# Fitting a minibinder to a DUF4890 protein

A lone tryptophan lies among the leucines, methionines and lysines of a mostly helical site on the DUF4890 domain-containing protein of Solitalea koreensis. That protein is the target, and the binder has 79 residues and four helices.

Target sequence: MLFLFTRVQAQQTIPTAEERSTKLTEWMKTNLHLTAEQVPKVHDINLKYAKKTDDLMLGNHSKEDKMHITKVNNQAKEGELKMVFTEDQFKTYKAKKEEMKKEIQDEMKKQ

Starting binder: DEEEEEEENEKAIMRALLEALNEGDEEKAEYYAGELVEVLVESGKPEELLKMLFKFTITYDEVAEAFYKALLKVLEKLQ

Computed backbone of the complex, before any changes:
Amino acid sequence: MLFLFTRVQAQQTIPTAEERSTKLTEWMKTNLHLTAEQVPKVHDINLKYAKKTDDLMLGNHSKEDKMHITKVNNQAKEGELKMVFTEDQFKTYKAKKEEMKKEIQDEMKKQ
Amino acid sequence: DEEEEEEENEKAIMRALLEALNEGDEEKAEYYAGELVEVLVESGKPEELLKMLFKFTITYDEVAEAFYKALLKVLEKLQ
Repeated sequence: MLFLFTRVQAQQTIPTAEERSTKLTEWMKTNLHLTAEQVPKVHDINLKYAKKTDDLMLGNHSKEDKMHITKVNNQAKEGELKMVFTEDQFKTYKAKKEEMKKEIQDEMKKQ
Repeated sequence: DEEEEEEENEKAIMRALLEALNEGDEEKAEYYAGELVEVLVESGKPEELLKMLFKFTITYDEVAEAFYKALLKVLEKLQ
């Protein structure tokens, strides 16, 4: 009984592709000031690629294949987002990603 | 205060994870990623777990993969 309860609690806590895509869409909406018309289009793109990530992680792929396929999928996703974003929104999106990456790298350089 | 104590423990694990990543110690990084996932799952913090996964998915695919591995490991451990 304890193991079943803890396992059910753990499974309920693990984020699904829908939950991950919703959080990413909300972040984009807030940081890029997405219009109401853009939000559902962006959500559909984010959900599609969240599902592709799940398929890749659960599949029988080598680590090298996973890394290559991840790269291809990320490039395709950005291409689709670029078709929905304005030029300024896309520039901001790239800048915000770089900002977050630098913040993590600065934490990783601590002595 | 229980809330402050949980935040301090979570921050300590996150700090250890970041230190391991900075040192290039993949074994320690995987260990502390597992500890973080376990604490967040046991504490019923789906939003914090989602936040961490989101952050690393945006920035580092390898780190996001480590979090997914840790999730599977936690589930296996509970069986």

All structures, and all verdicts on whether binding rises, falls or holds, are computed rather than measured. Each mutant is made from the running best and compared with it. Replacements are always in the binder.

## Valine for Pro46

Can you tell whether valine in place of Pro46 affects binding? It seems to: predicted binding improves, and this mutant becomes the running best.

Both side chains, early in helix 3, rest against the target's Thr13. The binder shifts, however, and its Lys55 gains a salt bridge to the target's Glu107 while some packing elsewhere is lost. The benefit may come from this repositioning.

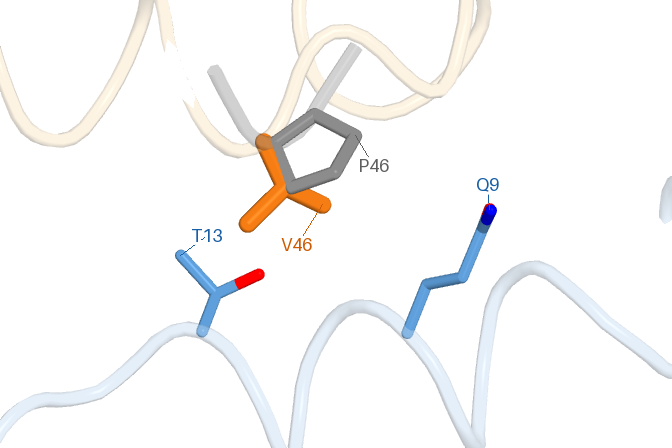
Valine in place of Pro46 near the target's Gln9 and Thr13, with the old binder laid onto the new pose (old side chain gray, new orange, target blue). The close-ups each come from a single predicted structure, whose polar contacts are dashed; the text goes by what most predictions agree on, which may be fewer bonds.

## Tyrosine for Lys11

Should we expect tyrosine in place of Lys11 to change binding? No, the prediction leaves it intact, and lysine stays.

Either residue, on helix 1, leans against the target's last residue, Gln111. A chain end probably offers a ring little to grip.

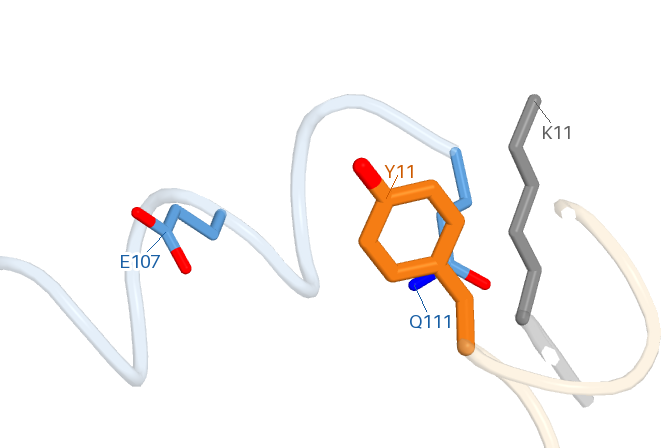
Tyrosine in place of Lys11, with the target's Glu107 and Gln111.

## Lysine for Glu48, proline for Asp61

Does lysine in place of Glu48, with proline in place of Asp61, raise, lower or preserve binding? The pair is predicted to raise it and is carried forward.

Position 48 makes no lasting target contact in either form. Proline gives up aspartate's hydrogen bond to the target's Asn74 but still touches it, and its rigid ring may suit the start of helix 4. The pose moves, and the binder's Glu27 pairs with the target's Lys63. Neither replacement can be credited alone.

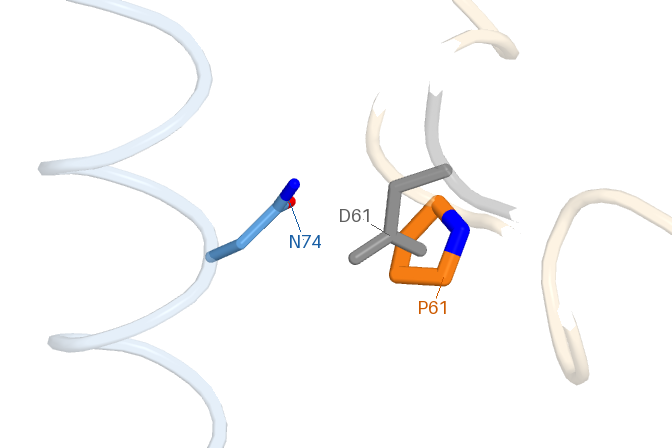
Proline in place of Asp61, beside the target's Asn74.

## Phenylalanine for Glu27, leucine for Ile58

Would you keep a mutant with phenylalanine in place of Glu27 and leucine in place of Ile58? Drop it; predicted binding suffers.

On helix 2, phenylalanine touches the target's Lys63 but cannot form glutamate's salt bridge. On helix 3, leucine keeps isoleucine's contacts with the target's Leu24, Trp27 and Met100, and adds Lys97. The lost charge or the altered branching could be responsible.

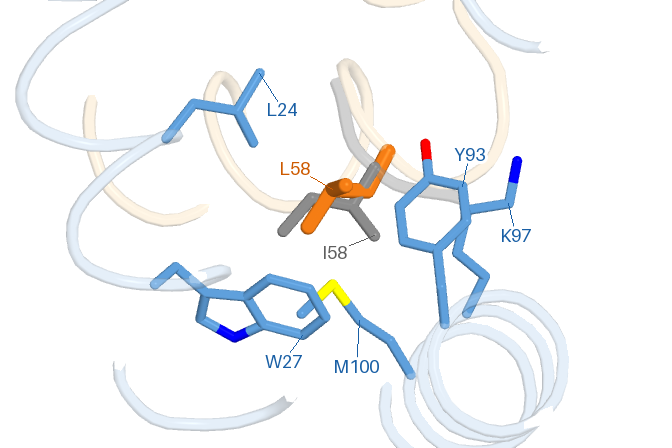
Leucine in place of Ile58, among the target's Leu24, Trp27, Lys97 and Met100.

## Lysine for Arg15

Does lysine in place of Arg15 affect binding? It doesn't appear to in the prediction, so arginine remains.

Arginine reaches from helix 1 to the target's Met108, whereas the shorter lysine finds no lasting partner. That contact seems dispensable.

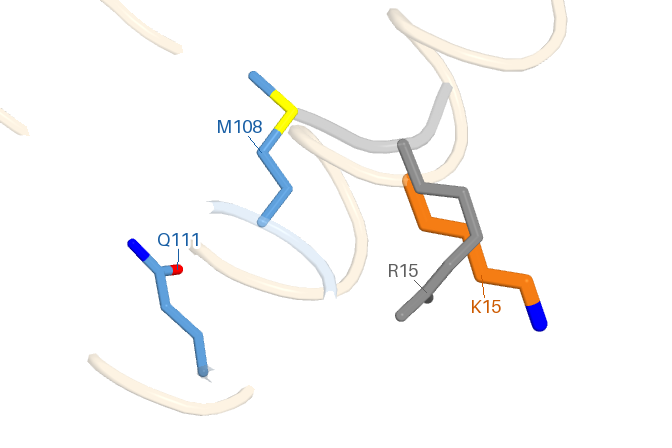
Lysine in place of Arg15, with the target's Met108 and Gln111.

## Tryptophan for Phe54, glutamate for Ile58

Should we expect tryptophan in place of Phe54 and glutamate in place of Ile58 to leave binding intact? No, predicted binding falls sharply, and the mutant is dropped.

The original helix 3 residues share the target's Leu24 and Trp27. The mutant cannot be placed reliably, so its contacts are unknown. Tryptophan may crowd this greasy patch, and glutamate may bring an unwelcome charge.

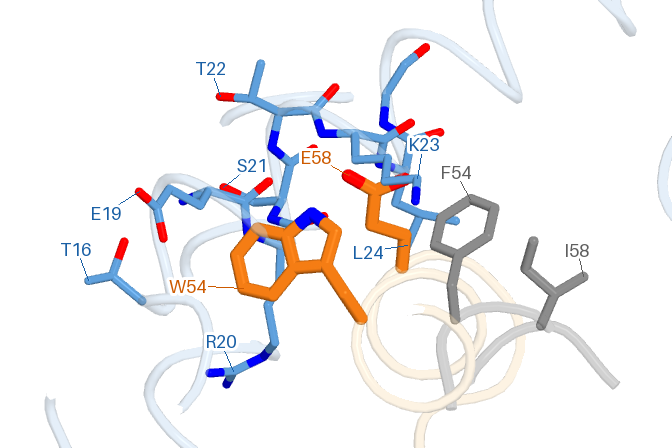
The mutant with tryptophan in place of Phe54 and glutamate in place of Ile58, laid onto the earlier pose near the target's Arg20, Lys23 and Leu24.

## Phenylalanine for Glu65

Does phenylalanine in place of Glu65 raise, lower or preserve binding? It raises predicted binding, giving a new running best.

From helix 4, glutamate lies against the target's Thr53, Leu56 and Met57 and forms a salt bridge with Lys66. The ring keeps these neighbors and adds Thr70. Covering this largely nonpolar surface apparently outweighs losing the bridge. The binder's Glu62 also gains contacts, including a hydrogen bond to the target's Asn74.

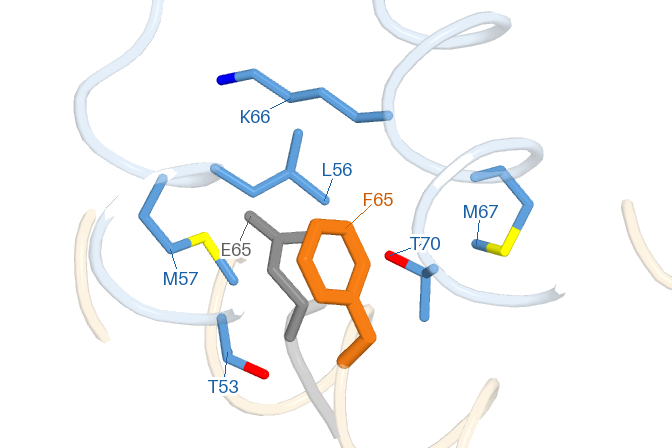
Phenylalanine in place of Glu65, among the target's Thr53, Leu56, Met57, Lys66 and Thr70.

## Aspartate for Glu62

Would you keep aspartate in place of Glu62? Either way; predicted binding doesn't shift, and the running best retains glutamate.

The shorter acid on helix 4 no longer reaches the target's Met67, but still touches Lys71 and hydrogen-bonds to Asn74. The carboxylate may matter more than the length.

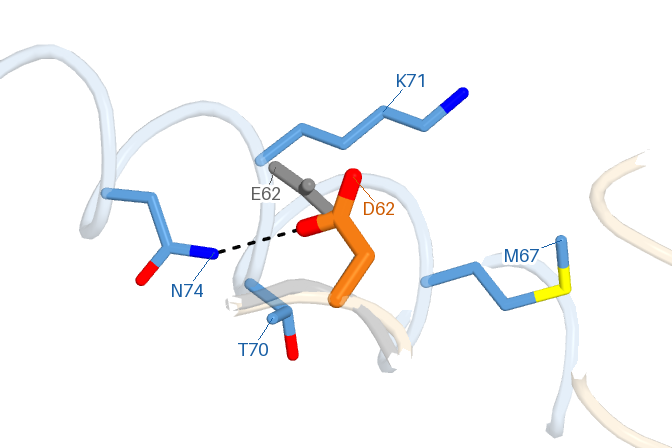
Aspartate in place of Glu62, with the target's Met67, Lys71 and Asn74.

## Tyrosine for Glu30, isoleucine for Thr59

Can you tell whether tyrosine in place of Glu30, with isoleucine in place of Thr59, affects binding? It seems to: predicted binding weakens, and neither is kept.

Tyrosine, on helix 2, trades a salt bridge with the target's Lys63 for packing against Lys63 and Met67. Isoleucine, on helix 3, adds the target's Lys97 to threonine's Met100 and Lys101. The binder's Glu62 also loses its hydrogen bond, so the extra packing may not repay the polar losses.

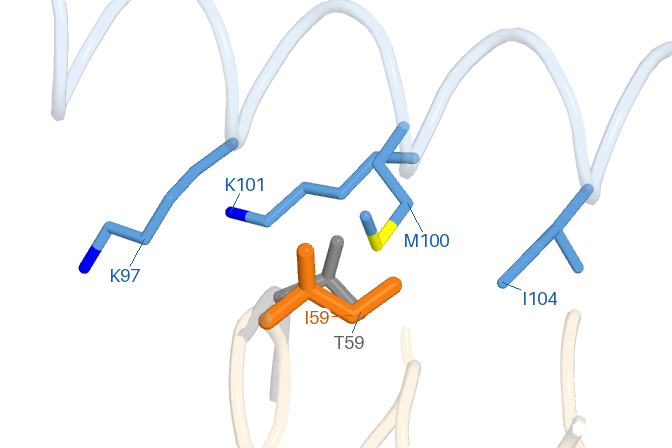
Isoleucine in place of Thr59, with the target's Lys97, Met100 and Lys101.

## Leucine for Lys55, arginine for Thr59

Should we expect leucine in place of Lys55 and arginine in place of Thr59 to change binding? Yes, much for the worse in the prediction, so both are discarded.

Leucine, on helix 3, keeps the target's Ile104 but swaps Met100 for Glu103. Arginine hydrogen-bonds to the backbone of the target's Lys97, yet brings its own positive charge close to that lysine's. The pose shifts, and repulsion is a plausible, though unisolated, cause.

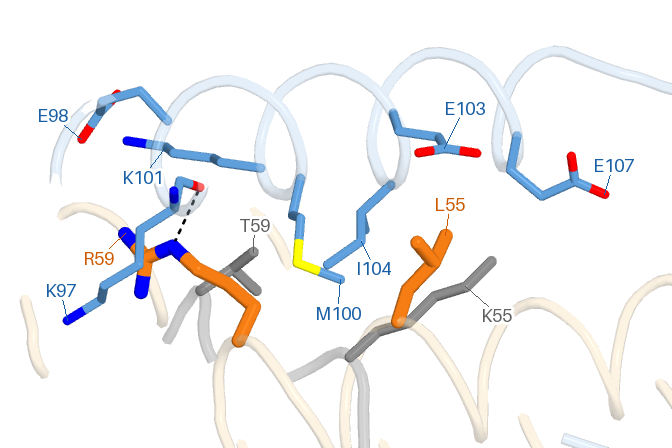
Leucine in place of Lys55 and arginine in place of Thr59, with the target's Lys97, Met100, Glu103 and Ile104.

## Tryptophan for Met14, glutamate for Leu50

Does tryptophan in place of Met14, with glutamate in place of Leu50, raise, lower or preserve binding? The pair lowers predicted binding and is set aside.

Tryptophan, on helix 1, keeps methionine's contact with the target's Met108 and adds Gln111. On helix 3, leucine sits against the target's Pro15, while glutamate only grazes Gln12 and Thr13. Losing that nonpolar contact may be the cost.

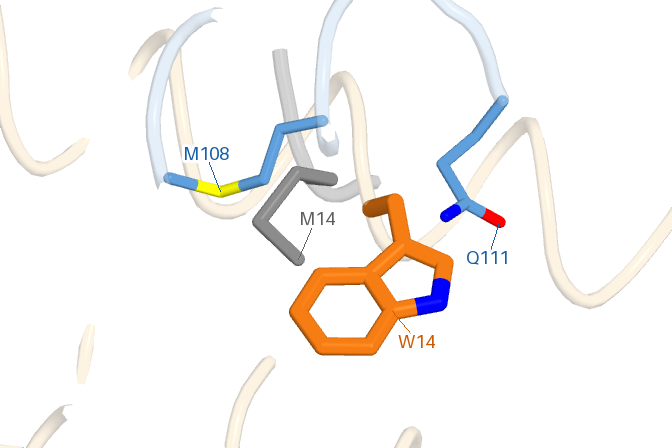
Tryptophan in place of Met14, with the target's Met108 and Gln111.

## Glutamate for Arg15, lysine for Glu62

Would you keep glutamate in place of Arg15 together with lysine in place of Glu62? Drop them; predicted binding suffers badly.

No dependable pose emerges. Arginine's contact with the target's Met108 looked expendable earlier, so suspicion falls on lysine, which would put a positive charge beside the target's Lys71. Both charges reverse together, however, so either could contribute.

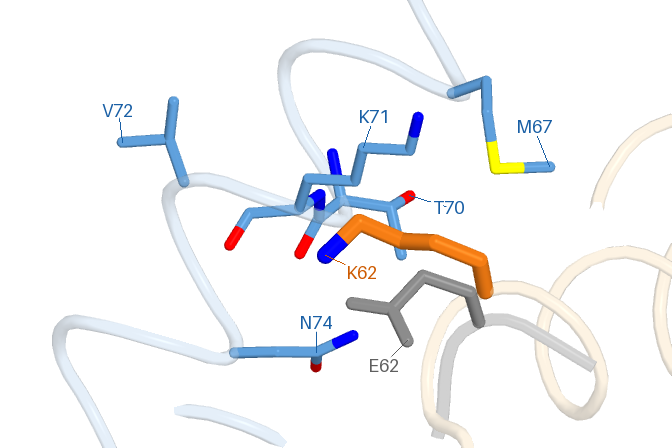
Lysine in place of Glu62, laid onto the earlier pose near the target's Met67, Lys71 and Asn74.

## Methionine for Lys55

Does methionine in place of Lys55 affect binding? The computation suggests not, and lysine stays.

Both lie against the target's Met100 and Ile104, so a long, flexible chain seems sufficient, charged or not. This strengthens the suspicion of arginine at 59, though leucine at 55 remains untested alone.

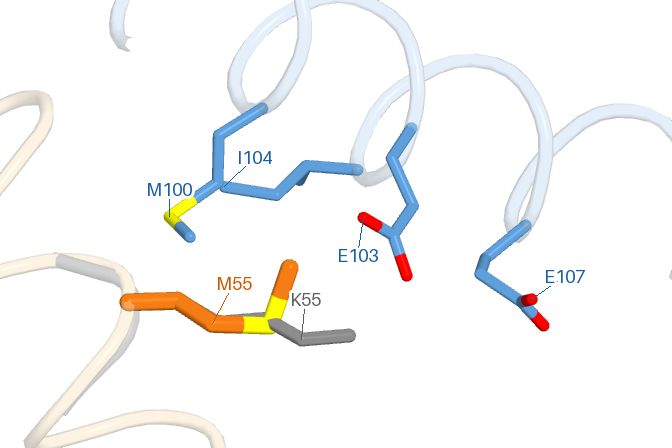
Methionine in place of Lys55, with the target's Met100 and Ile104.

## Alanine for Leu78

Should we expect alanine in place of Leu78 to change binding? No, predicted binding holds, and the running best is unchanged.

At the end of helix 4, leucine has no persistent partner, while alanine touches the target's Arg7. This fringe position seems to contribute little.

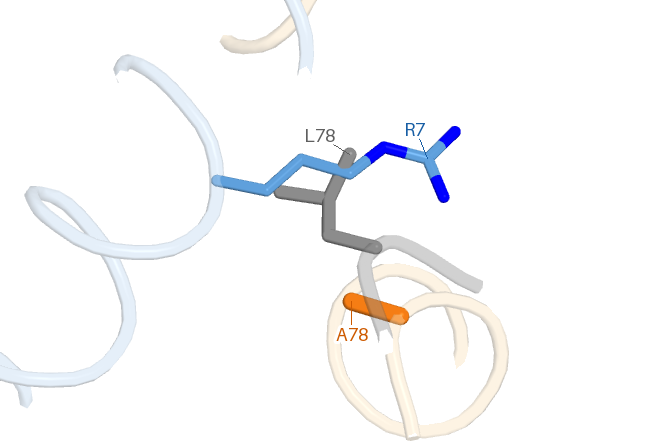
Alanine in place of Leu78, near the target's Arg7.

## Leucine for Tyr68, glutamate for Lys69

Does leucine in place of Tyr68, with glutamate in place of Lys69, raise, lower or preserve binding? The pair raises predicted binding and joins the running best.

Both sit on helix 4. Tyrosine hydrogen-bonds to the target's Arg20 and Asp54 and touches Thr53 and Met57; leucine merely rests against Arg20. Glutamate keeps lysine's contact with the target's Met57 and gains a salt bridge to Lys66. The charge match may explain the gain, but neither replacement is tested separately.

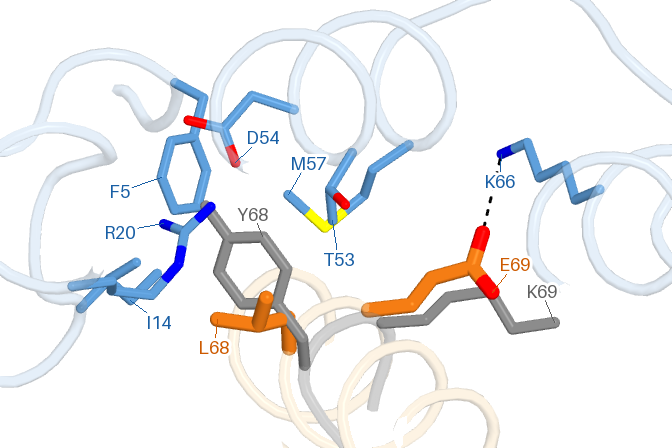
Leucine in place of Tyr68 and glutamate in place of Lys69, with the target's Arg20, Asp54, Met57 and Lys66.

## Aspartate for Glu19

Would you keep aspartate in place of Glu19? Either would do; predicted binding doesn't shift, so glutamate stays.

Neither acid, on helix 1, engages the target consistently, which probably explains the indifference.

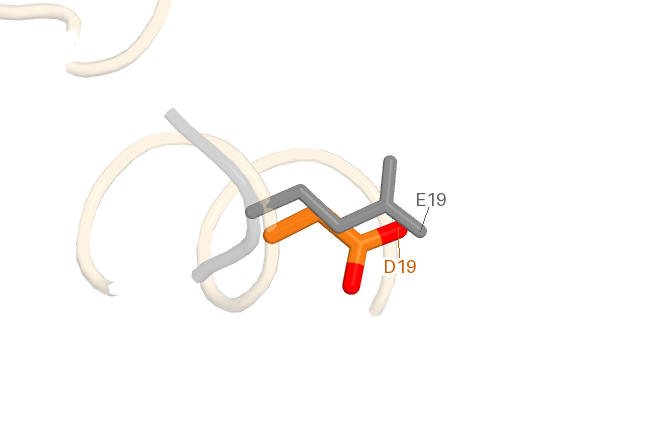
Aspartate in place of Glu19, with no target residue near enough to draw.

## What this target wants

The best design carries Val46, Lys48, Pro61, Phe65, Leu68 and Glu69. It is predicted to bind far better than the start, with a confidently modelled interface.

Final binder: DEEEEEEENEKAIMRALLEALNEGDEEKAEYYAGELVEVLVESGKVEKLLKMLFKFTITYPEVAFAFLEALLKVLEKLQ

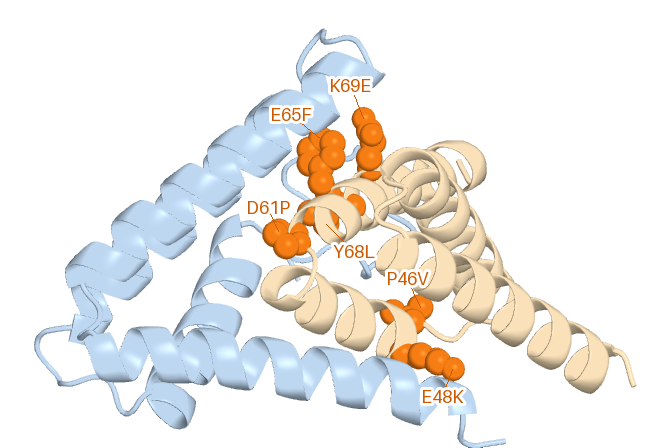
The final complex, with the target pale blue, the binder pale orange and the changed side chains as orange spheres.

The predictions favor nonpolar side chains along the binder's helix 3: Phe54 and Ile58 against the target's Leu24 and Trp27, Leu50 against its Pro15, and a long chain at 55 over its Met100 and Ile104. On helix 4, they favor phenylalanine at 65, covering the target's Leu56 and Met57.

Around these patches, they favor acids facing the target's lysines, with binder position 62 near Lys71 and 69 near Lys66. Binder positions 11, 19 and 78 tolerate the replacements tried.

The apparent things to avoid are acids at binder positions 50 and 58, positive charges at 59 and 62, and extra bulk at 54 or 59. These warnings all come from paired replacements, so each remains an inference.